# A helical minibinder on a rhodanese domain

The binder covers a surface of a rhodanese domain-containing protein from Boreoeutheria where helices and loops meet. Leucine, isoleucine and proline side chains make part of this surface nonpolar, while arginine, glutamate and glutamine offer charges and hydrogen bonds. Every structure here is computed, and every statement about binding is inferred from those models without any measurement.

Target sequence: MAGEPTVSLPELRSLLASGRARLFDVRSREEAAAGTIPGALNIPVSELESALQMEPAAFKALYSAEKPKLEENLIFFCQIGKRGLQATQLAQRLGYKGYGLLAGRW

Starting binder, 85 residues: MEEFKSPEELEEEFRRLLREAKESEEALRRLMEWYNRNNFRNIFYAESEELGERYLRLFNEILEEMIEAFKDSPYYEILKKYFGL

Here is the predicted structure of the unmutated complex.
């Protein structure tokens, strides 16, 4: 809600174009396999805490991508926002700059 | 490589798939997979920010409509599980 950091779609496009952001799909593997945002790394929210705490080499072996650095902007998304909020809060507790991708209100 | 469909074309597809989805679990799964296949791709690759926001609003509306259409259905638990509700 208010107080939780989010980025808009234009902000996301800008951050990705500049190389300042990492995008994470925190939905289930089944959801991501059906389609996701190009460039997103799928890490289901249930695995995220362990993923961000493991050694960089282990992360790279498991997810085929570099573990995010503390100075990078981590942007999390899901379908409705609940899991994205969980991921944002979790990443912030671990010292990351975490944001949710929640561009609009309905 | 798939071509973009206009918001109008996607809405027409949604209406057809929604009608079918009320008939069986298999049809509901086709609708849910269609949603995931088209949602973020159209939003992210839209040629303009205005078009991207149109897709975003459309797919948010579609999801809300699916939830409402199935909330009293025996298939609702399938939809909830798939979207993490």
């Amino acid at each position: 809600m208010a107080g939780e950091p989010t980025v808009s779609l234009p902000e996301l496009r800008s951050l990705l174009a500049s190389g300042r952001a990492r995008l994470f799909d925190v939905r289930s593997r089944e959801e991501a396999a059906a389609g996701t945002i190009p460039g997103a790394l799928n890490i289901p929210v249930s695995e995220l805490e362990s993923a961000l705490q493991m050694e960089p080499a282990a992360f790279k072996a498991l997810y085929s991508a570099e573990k995010p650095k503390l100075e990078e902007n981590l942007i999390f998304f899901c379908q409705i926002g609940k899991r994205g909020l969980q991921a944002t809060q979790l990443a912030q507790r671990l010292g990351y700059k975490g944001y949710g991708l929640l561009a609009g209100r309905w | 490589m798939e071509e973009f469909k206009s918001p109008e074309e996607l809405e027409e597809e949604f209406r057809r798939l929604l009608r079918e989805a009320k008939e069986s679990e298999e049809a509901l799964r086709r609708l849910m997979e269609w949603y995931n296949r088209n949602n973020f791709r159209n939003i992210f690759y839209a040629e303009s920010e205005e078009l991207g926001e149109r897709y975003l609003r459309l797919f948010n509306e579609i999801l809300e409509e699916m939830i409402e259409a199935f909330k009293d259905s025996p298939y609702y638990e399938i939809l909830k599980k798939y979207f993490g509700l």

In the starting model, binder helix 2 runs from the target's Glu30, past Arg27 and Ile37, to Leu9 and Arg13. Helices 3 and 4 and the binder's tail add contacts, including those around target Gln79 and Ile80. At each step a script makes one replacement in the parent sequence, meaning the best design so far, and the variant is compared with that parent.

## Along binder helices 3 and 2

Step 1 makes the replacement L58I, and predicted binding is essentially unchanged. Binder Leu58, in helix 3, has no steady contact with the target, so moving a branch in its side chain plausibly matters little. The variant's pose is uncertain, however, and the parent is kept.

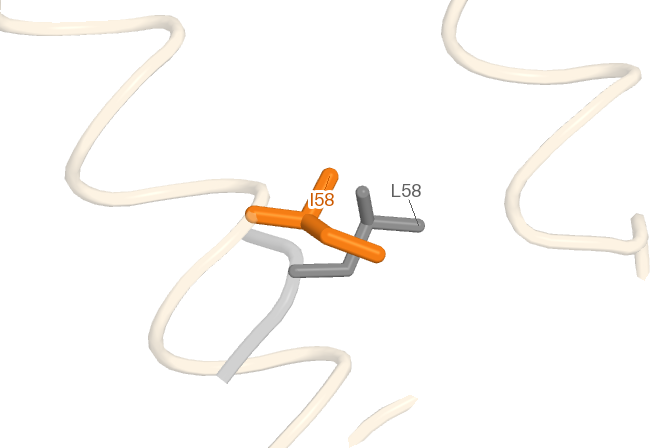
L58I, with no target residue near enough to draw; close-ups show the old side chain in gray, the new one in orange and target residues in blue. Here and below, any dashes link polar atoms that lie close in one sampled model; some don't hold up in repeat predictions, and the text doesn't count them.

Step 2, N60D, also leaves predicted binding about where it was. Neither asparagine nor aspartate at this helix 3 position holds a steady target contact. Elsewhere, binder Tyr35 and Phe40 settle against target Gln79 while binder Phe44 leaves target Leu16, with no net benefit. Asn60 stays.

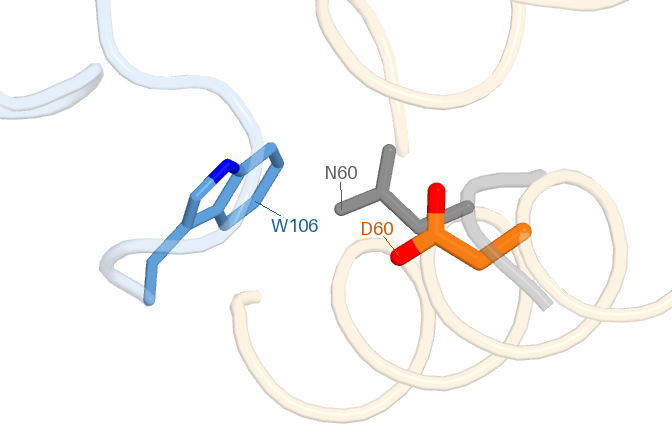
N60D beside target Trp106.

With E33D in step 3, predicted binding is again much the same. Binder residue 33, in helix 2, only grazes target Ala34 with either side chain. Shortening the acid preserves its charge and seems to cost nothing, and the starting sequence remains the parent.

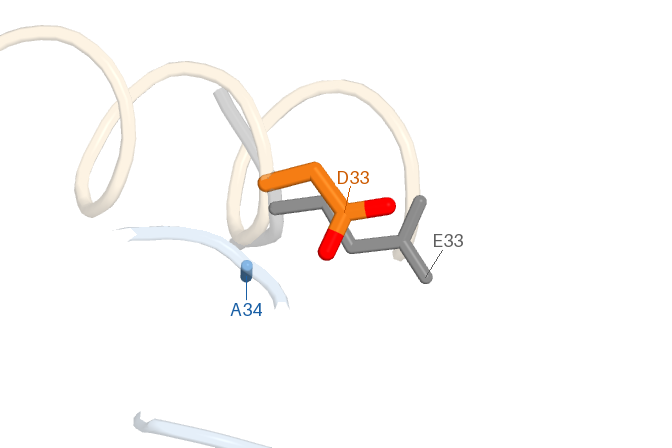
E33D and target Ala34.

## The aromatic contacts and target Glu30

The replacement in step 4, F44W, is predicted to improve binding. Binder Phe44, in helix 2, rests on target Leu16, Ile37 and Pro38 and makes a backbone hydrogen bond with Arg13. Tryptophan keeps all of this and also packs against target Leu9, Leu12 and Arg13. Its larger ring system probably covers this mostly nonpolar patch more completely.

The gain comes even though binder Ile43 loses its contact with target Leu9 and binder Glu33 draws near the like-charged target Glu30. Trp44 enters the parent sequence.

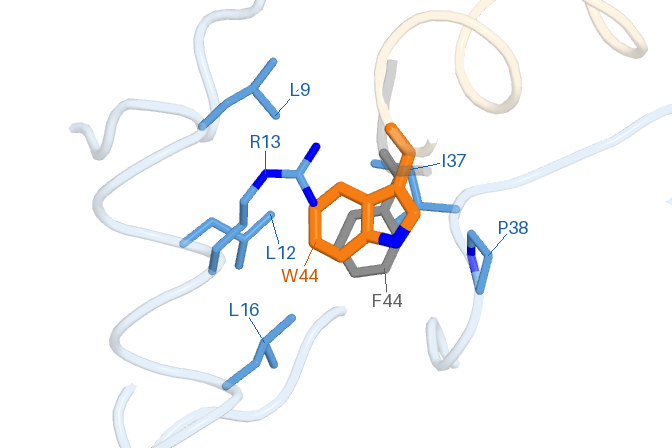
F44W among target Leu9, Leu12, Arg13, Leu16, Ile37 and Pro38.

In step 5, F40Y is predicted to impair binding severely. Binder Phe40, a turn before Trp44, lies against target Arg27, Ile37 and Phe77. Tyrosine adds only a hydroxyl, yet the variant cannot be placed reliably on the target. A reasonable inference is that this site poorly accommodates a polar group, which needs both room and a hydrogen-bond partner when buried. Phe40 is retained.

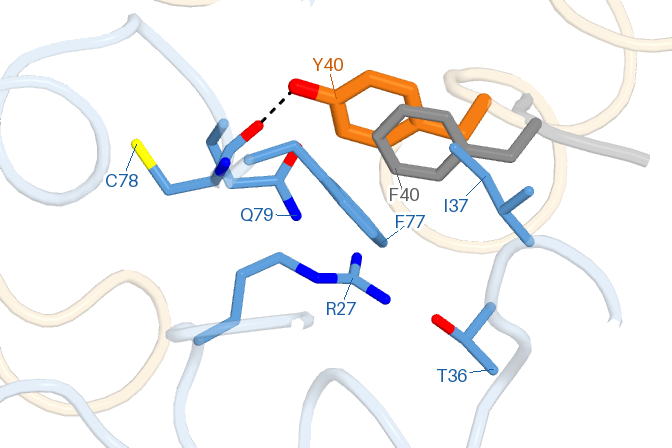
F40Y with target Arg27, Thr36, Ile37, Phe77, Cys78 and Gln79.

Step 6 introduces F83K, and predicted binding is greatly reduced. Binder Phe83, in helix 4, packs against target Gln79, and its backbone forms a hydrogen bond with target Arg83. The lysine variant has no dependable pose. Losing the broad ring may remove the packing that holds this end of the binder in place, so the replacement is dropped.

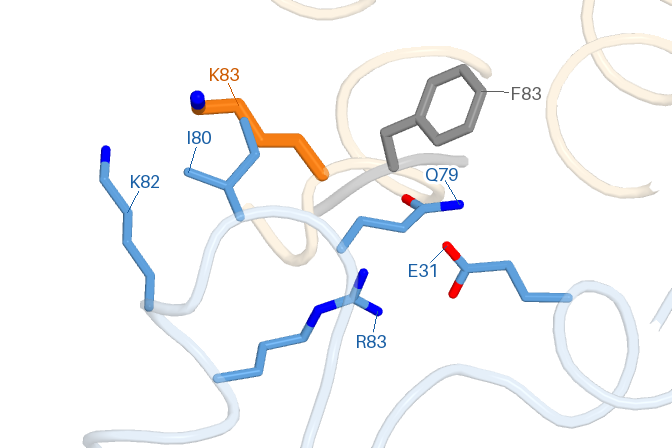
F83K near target Glu31, Gln79, Ile80, Lys82 and Arg83.

Predicted binding is reduced by R29Q in step 7. Binder Arg29, in helix 2, forms a salt bridge with target Glu30, whereas the shorter, neutral glutamine finds no lasting partner. Binder Tyr35 gains packing on target Gln79, binder Ile43 returns to target Leu9, and binder Glu33 moves away from Glu30. These shifts apparently cannot repay the lost charge pair, and Arg29 stays.

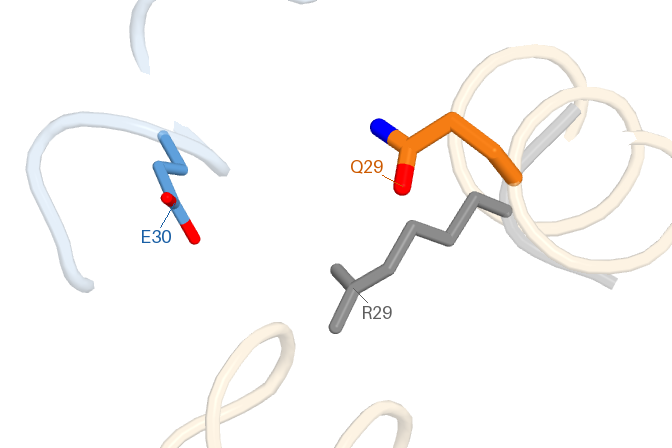
R29Q opposite target Glu30.

Step 8, Y45F, is predicted to impair binding. Binder Tyr45, in helix 2, leans on target Pro38, a common pairing of an aromatic ring with proline. Phenylalanine keeps the ring, but the modelled complex becomes uncertain. The parent's contacts do not explain why the hydroxyl matters, and tyrosine is kept.

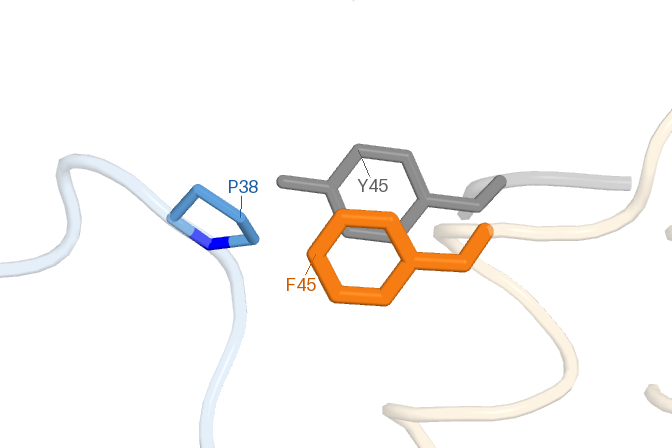
Y45F next to target Pro38.

## Around target Ile80 and Leu16

In step 9, L85V reduces predicted binding. Leu85, in the binder's tail, packs on target Ile80, and the valine variant yields no trustworthy pose. Valine is nonpolar too, but it may be too short to make the same contact. The parent keeps leucine.

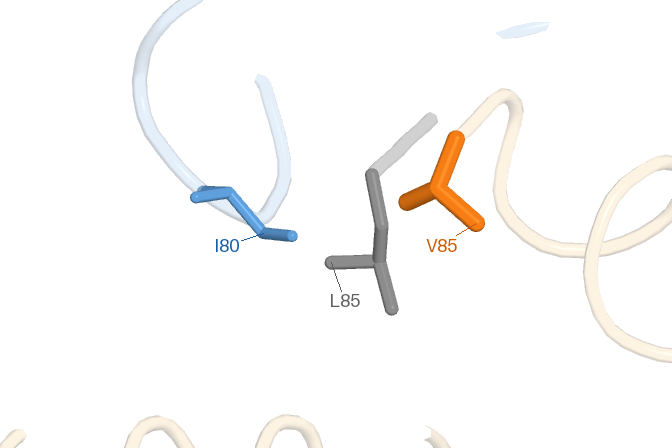
L85V and target Ile80.

Step 10 makes L63A, with predicted binding roughly unchanged. Binder Leu63, in helix 3, touches target Ile80, and alanine still does. Binder Tyr35 and Phe83 now reach Ile80 as well, and binder Phe40 meets target Gln79. In exchange, binder Trp44, Tyr45 and Phe83 lose contact with target Leu16, Pro38 and Gln79, respectively. The interface seems to adjust to the smaller side chain without gaining from it, so Leu63 remains.

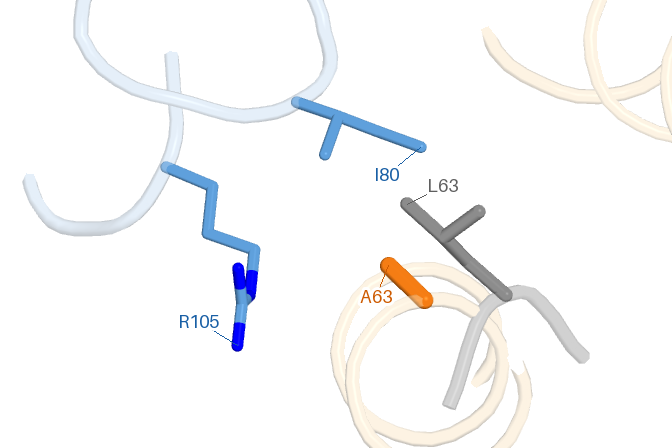
L63A with target Ile80 and Arg105.

W44L, in step 11, is predicted to impair binding. The parent's tryptophan spans the target patch from Leu9 and Leu12 to Ile37 and Pro38, while the leucine variant has no well-defined placement. Since tryptophan fares better than both phenylalanine and leucine, the area covered appears to matter beyond hydrophobicity alone. Trp44 is retained.

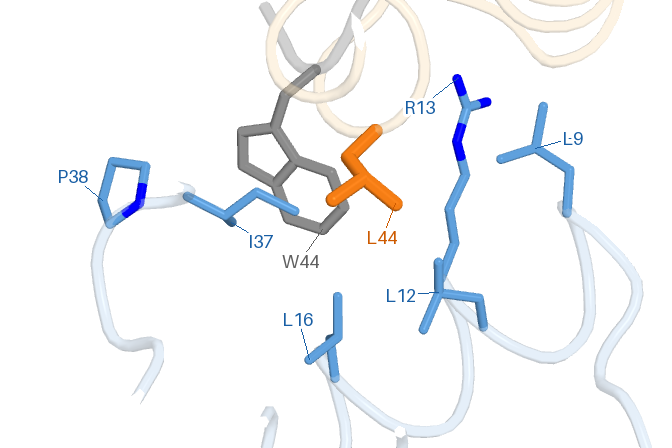
W44L amid target Leu9, Leu12, Arg13, Leu16, Ile37 and Pro38.

## The binder's termini and the region around target Gln79

Step 12 brings E2P, and predicted binding is reduced. Binder residue 2 lies in the amino-terminal loop and has no steady target contact as either glutamate or proline. The contacts offer no explanation, and the replacement is not carried forward.

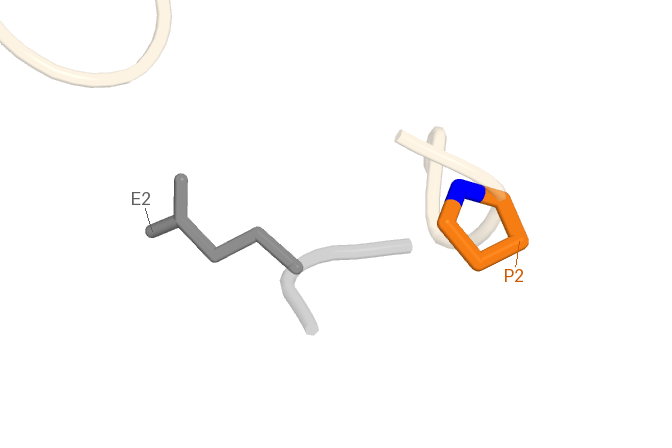
E2P, with the old binder laid onto the new pose and no target residue close enough to draw.

In step 13, F83L is predicted to impair binding sharply. The parent's ring sits on target Gln79, next to the backbone hydrogen bond with target Arg83, but with leucine the binder's position is in doubt. Leucine carries no charge, so repulsion cannot be the common reason that it and lysine fare badly. Both lack a flat aromatic face, which is the likelier requirement. Phe83 stays.

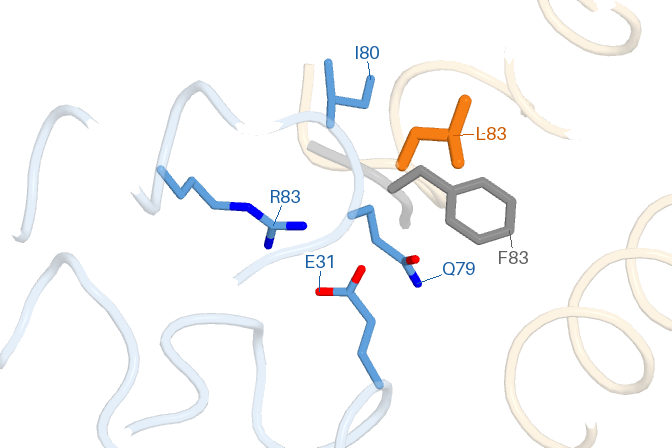
F83L near target Glu31, Gln79, Ile80 and Arg83.

Predicted binding is reduced in step 14 by N36D. Binder Asn36, in helix 2, hydrogen-bonds to target Arg27 and Gln79 and packs on Ala34. Aspartate keeps the Gln79 and Ala34 contacts and forms a salt bridge with Arg27, but it also sits close to the negative charge of target Glu31. That repulsion, along with the cost of stripping water from a carboxylate, may outweigh the new bridge. A charge has to suit all its neighbors, and here the neutral amide is kept.

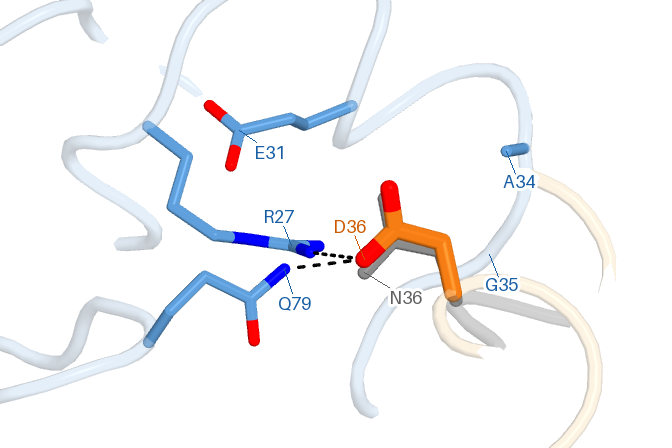
N36D among target Arg27, Glu31, Ala34, Gly35 and Gln79.

Step 15, L85R, is predicted to impair binding. Where binder Leu85 packs on target Ile80, arginine only brushes it. Binder Asn36 loses its hydrogen bond to target Gln79 and binder Phe83 its packing there, although binder Tyr35 takes up both kinds of contact and binder Glu33 moves clear of target Glu30. Together with valine, this suggests that position 85 needs both nonpolar character and reach. Leucine remains.

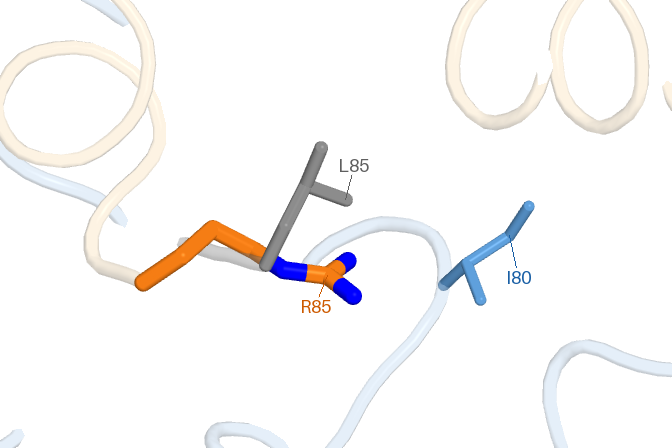
L85R beside target Ile80.

With L63Q in step 16, predicted binding is reduced. Binder Leu63 offers target Ile80 a nonpolar surface, and the glutamine variant gives no reliable pose. Because alanine is tolerated, the trouble probably lies in the polar amide more than in any loss of bulk. The parent sequence is unchanged.

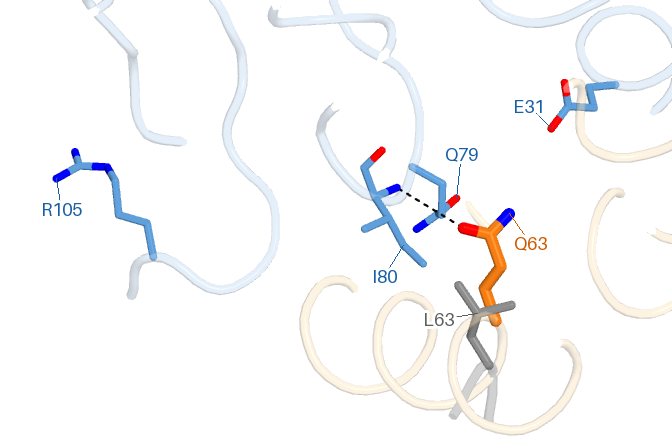
L63Q with target Glu31, Gln79, Ile80 and Arg105.

Step 17, G84Y, is predicted to impair binding. Binder Gly84, in the tail between Phe83 and Leu85, makes only glancing contact with target Arg83. With tyrosine the pose is uncertain. A bulky ring may crowd the site, or the tail may need glycine's backbone freedom to seat the residues on either side. Gly84 is kept.

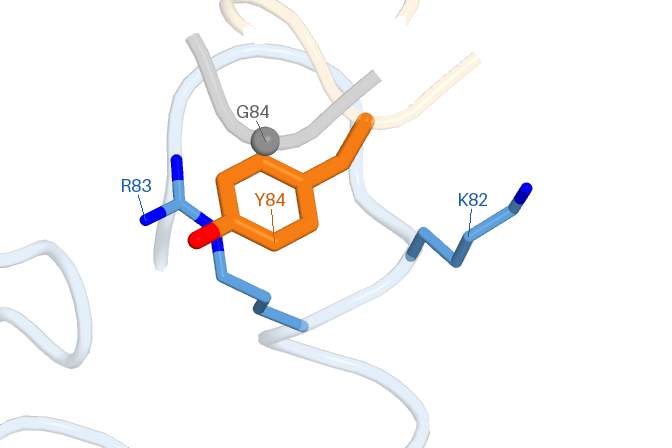
G84Y near target Lys82 and Arg83.

## The middle of binder helix 2

In step 18, N39K is predicted to improve binding greatly. Binder Asn39 barely reaches target Gln79, whereas the longer lysine forms a hydrogen bond with it. Binder Ile43 also regains a backbone hydrogen bond with target Arg13. The added reach plausibly helps seat helix 2 along the target, though these bonds may not account for the whole gain. Lys39 joins Trp44 in the parent sequence.

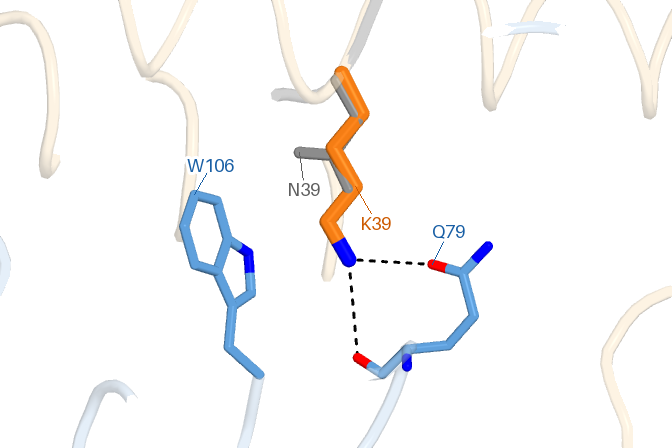
N39K with target Gln79 and Trp106.

Step 19 makes F40D, and predicted binding is greatly reduced. In the current parent, binder Phe40 packs against target Arg27, Thr36, Ile37, Phe77 and Trp106. The aspartate variant cannot be positioned with confidence. It removes the ring and puts a charge into largely nonpolar surroundings, for which the nearby arginine apparently does not compensate. As with tyrosine, the site seems to disfavor polar groups, and Phe40 stays.

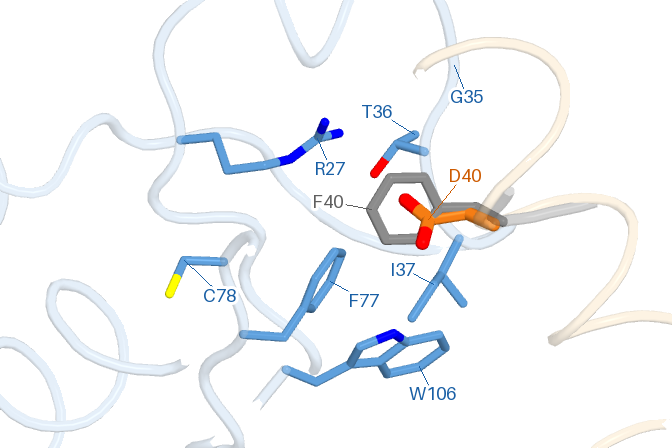
F40D, with the variant laid onto the earlier design's pose, among target Arg27, Gly35, Thr36, Ile37, Phe77, Cys78 and Trp106.

## What the target asks of a binder

The best design overall carries F44W and N39K. Its interface is modelled with confidence, and its predicted binding is much improved over the start.

Final binder: MEEFKSPEELEEEFRRLLREAKESEEALRRLMEWYNRNKFRNIWYAESEELGERYLRLFNEILEEMIEAFKDSPYYEILKKYFGL

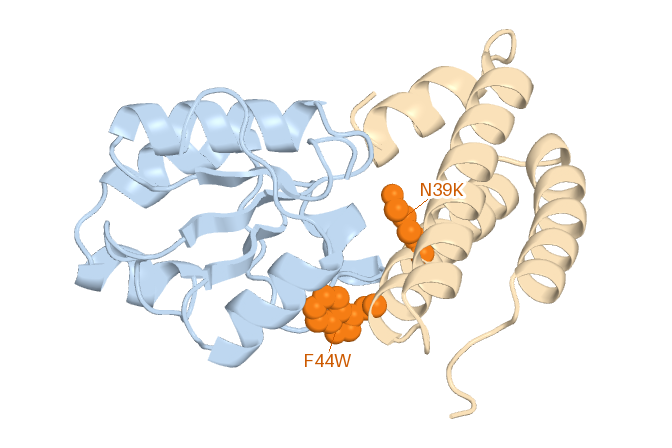
The whole final complex, with the target in pale blue, the binder in pale orange and the side chains that differ from the start as orange spheres.

The predictions favor an interface carried by aromatic side chains, each matched to its site. Binder position 44 does best with a broad tryptophan over the target's leucine-rich patch. Position 40 calls for phenylalanine against target Ile37 and Phe77, position 83 for phenylalanine on target Gln79, and position 45 for tyrosine on target Pro38. Near target Ile80, the models prefer leucine at binder position 85 and accept leucine or alanine at 63, with glycine kept at 84.

Among the polar contacts, the predictions favor binder Lys39 reaching target Gln79, binder Arg29 paired with target Glu30, and a neutral binder Asn36 linking target Arg27 and Gln79. Conservative changes at binder positions 33, 58 and 60 make little predicted difference.

The models argue against polar groups at binder positions 40, 63 and 85, an acid at 36 beside target Glu31, proline at 2, and nonaromatic side chains at 44 or 83. Even a single hydroxyl, added at 40 or removed at 45, is predicted to impair binding.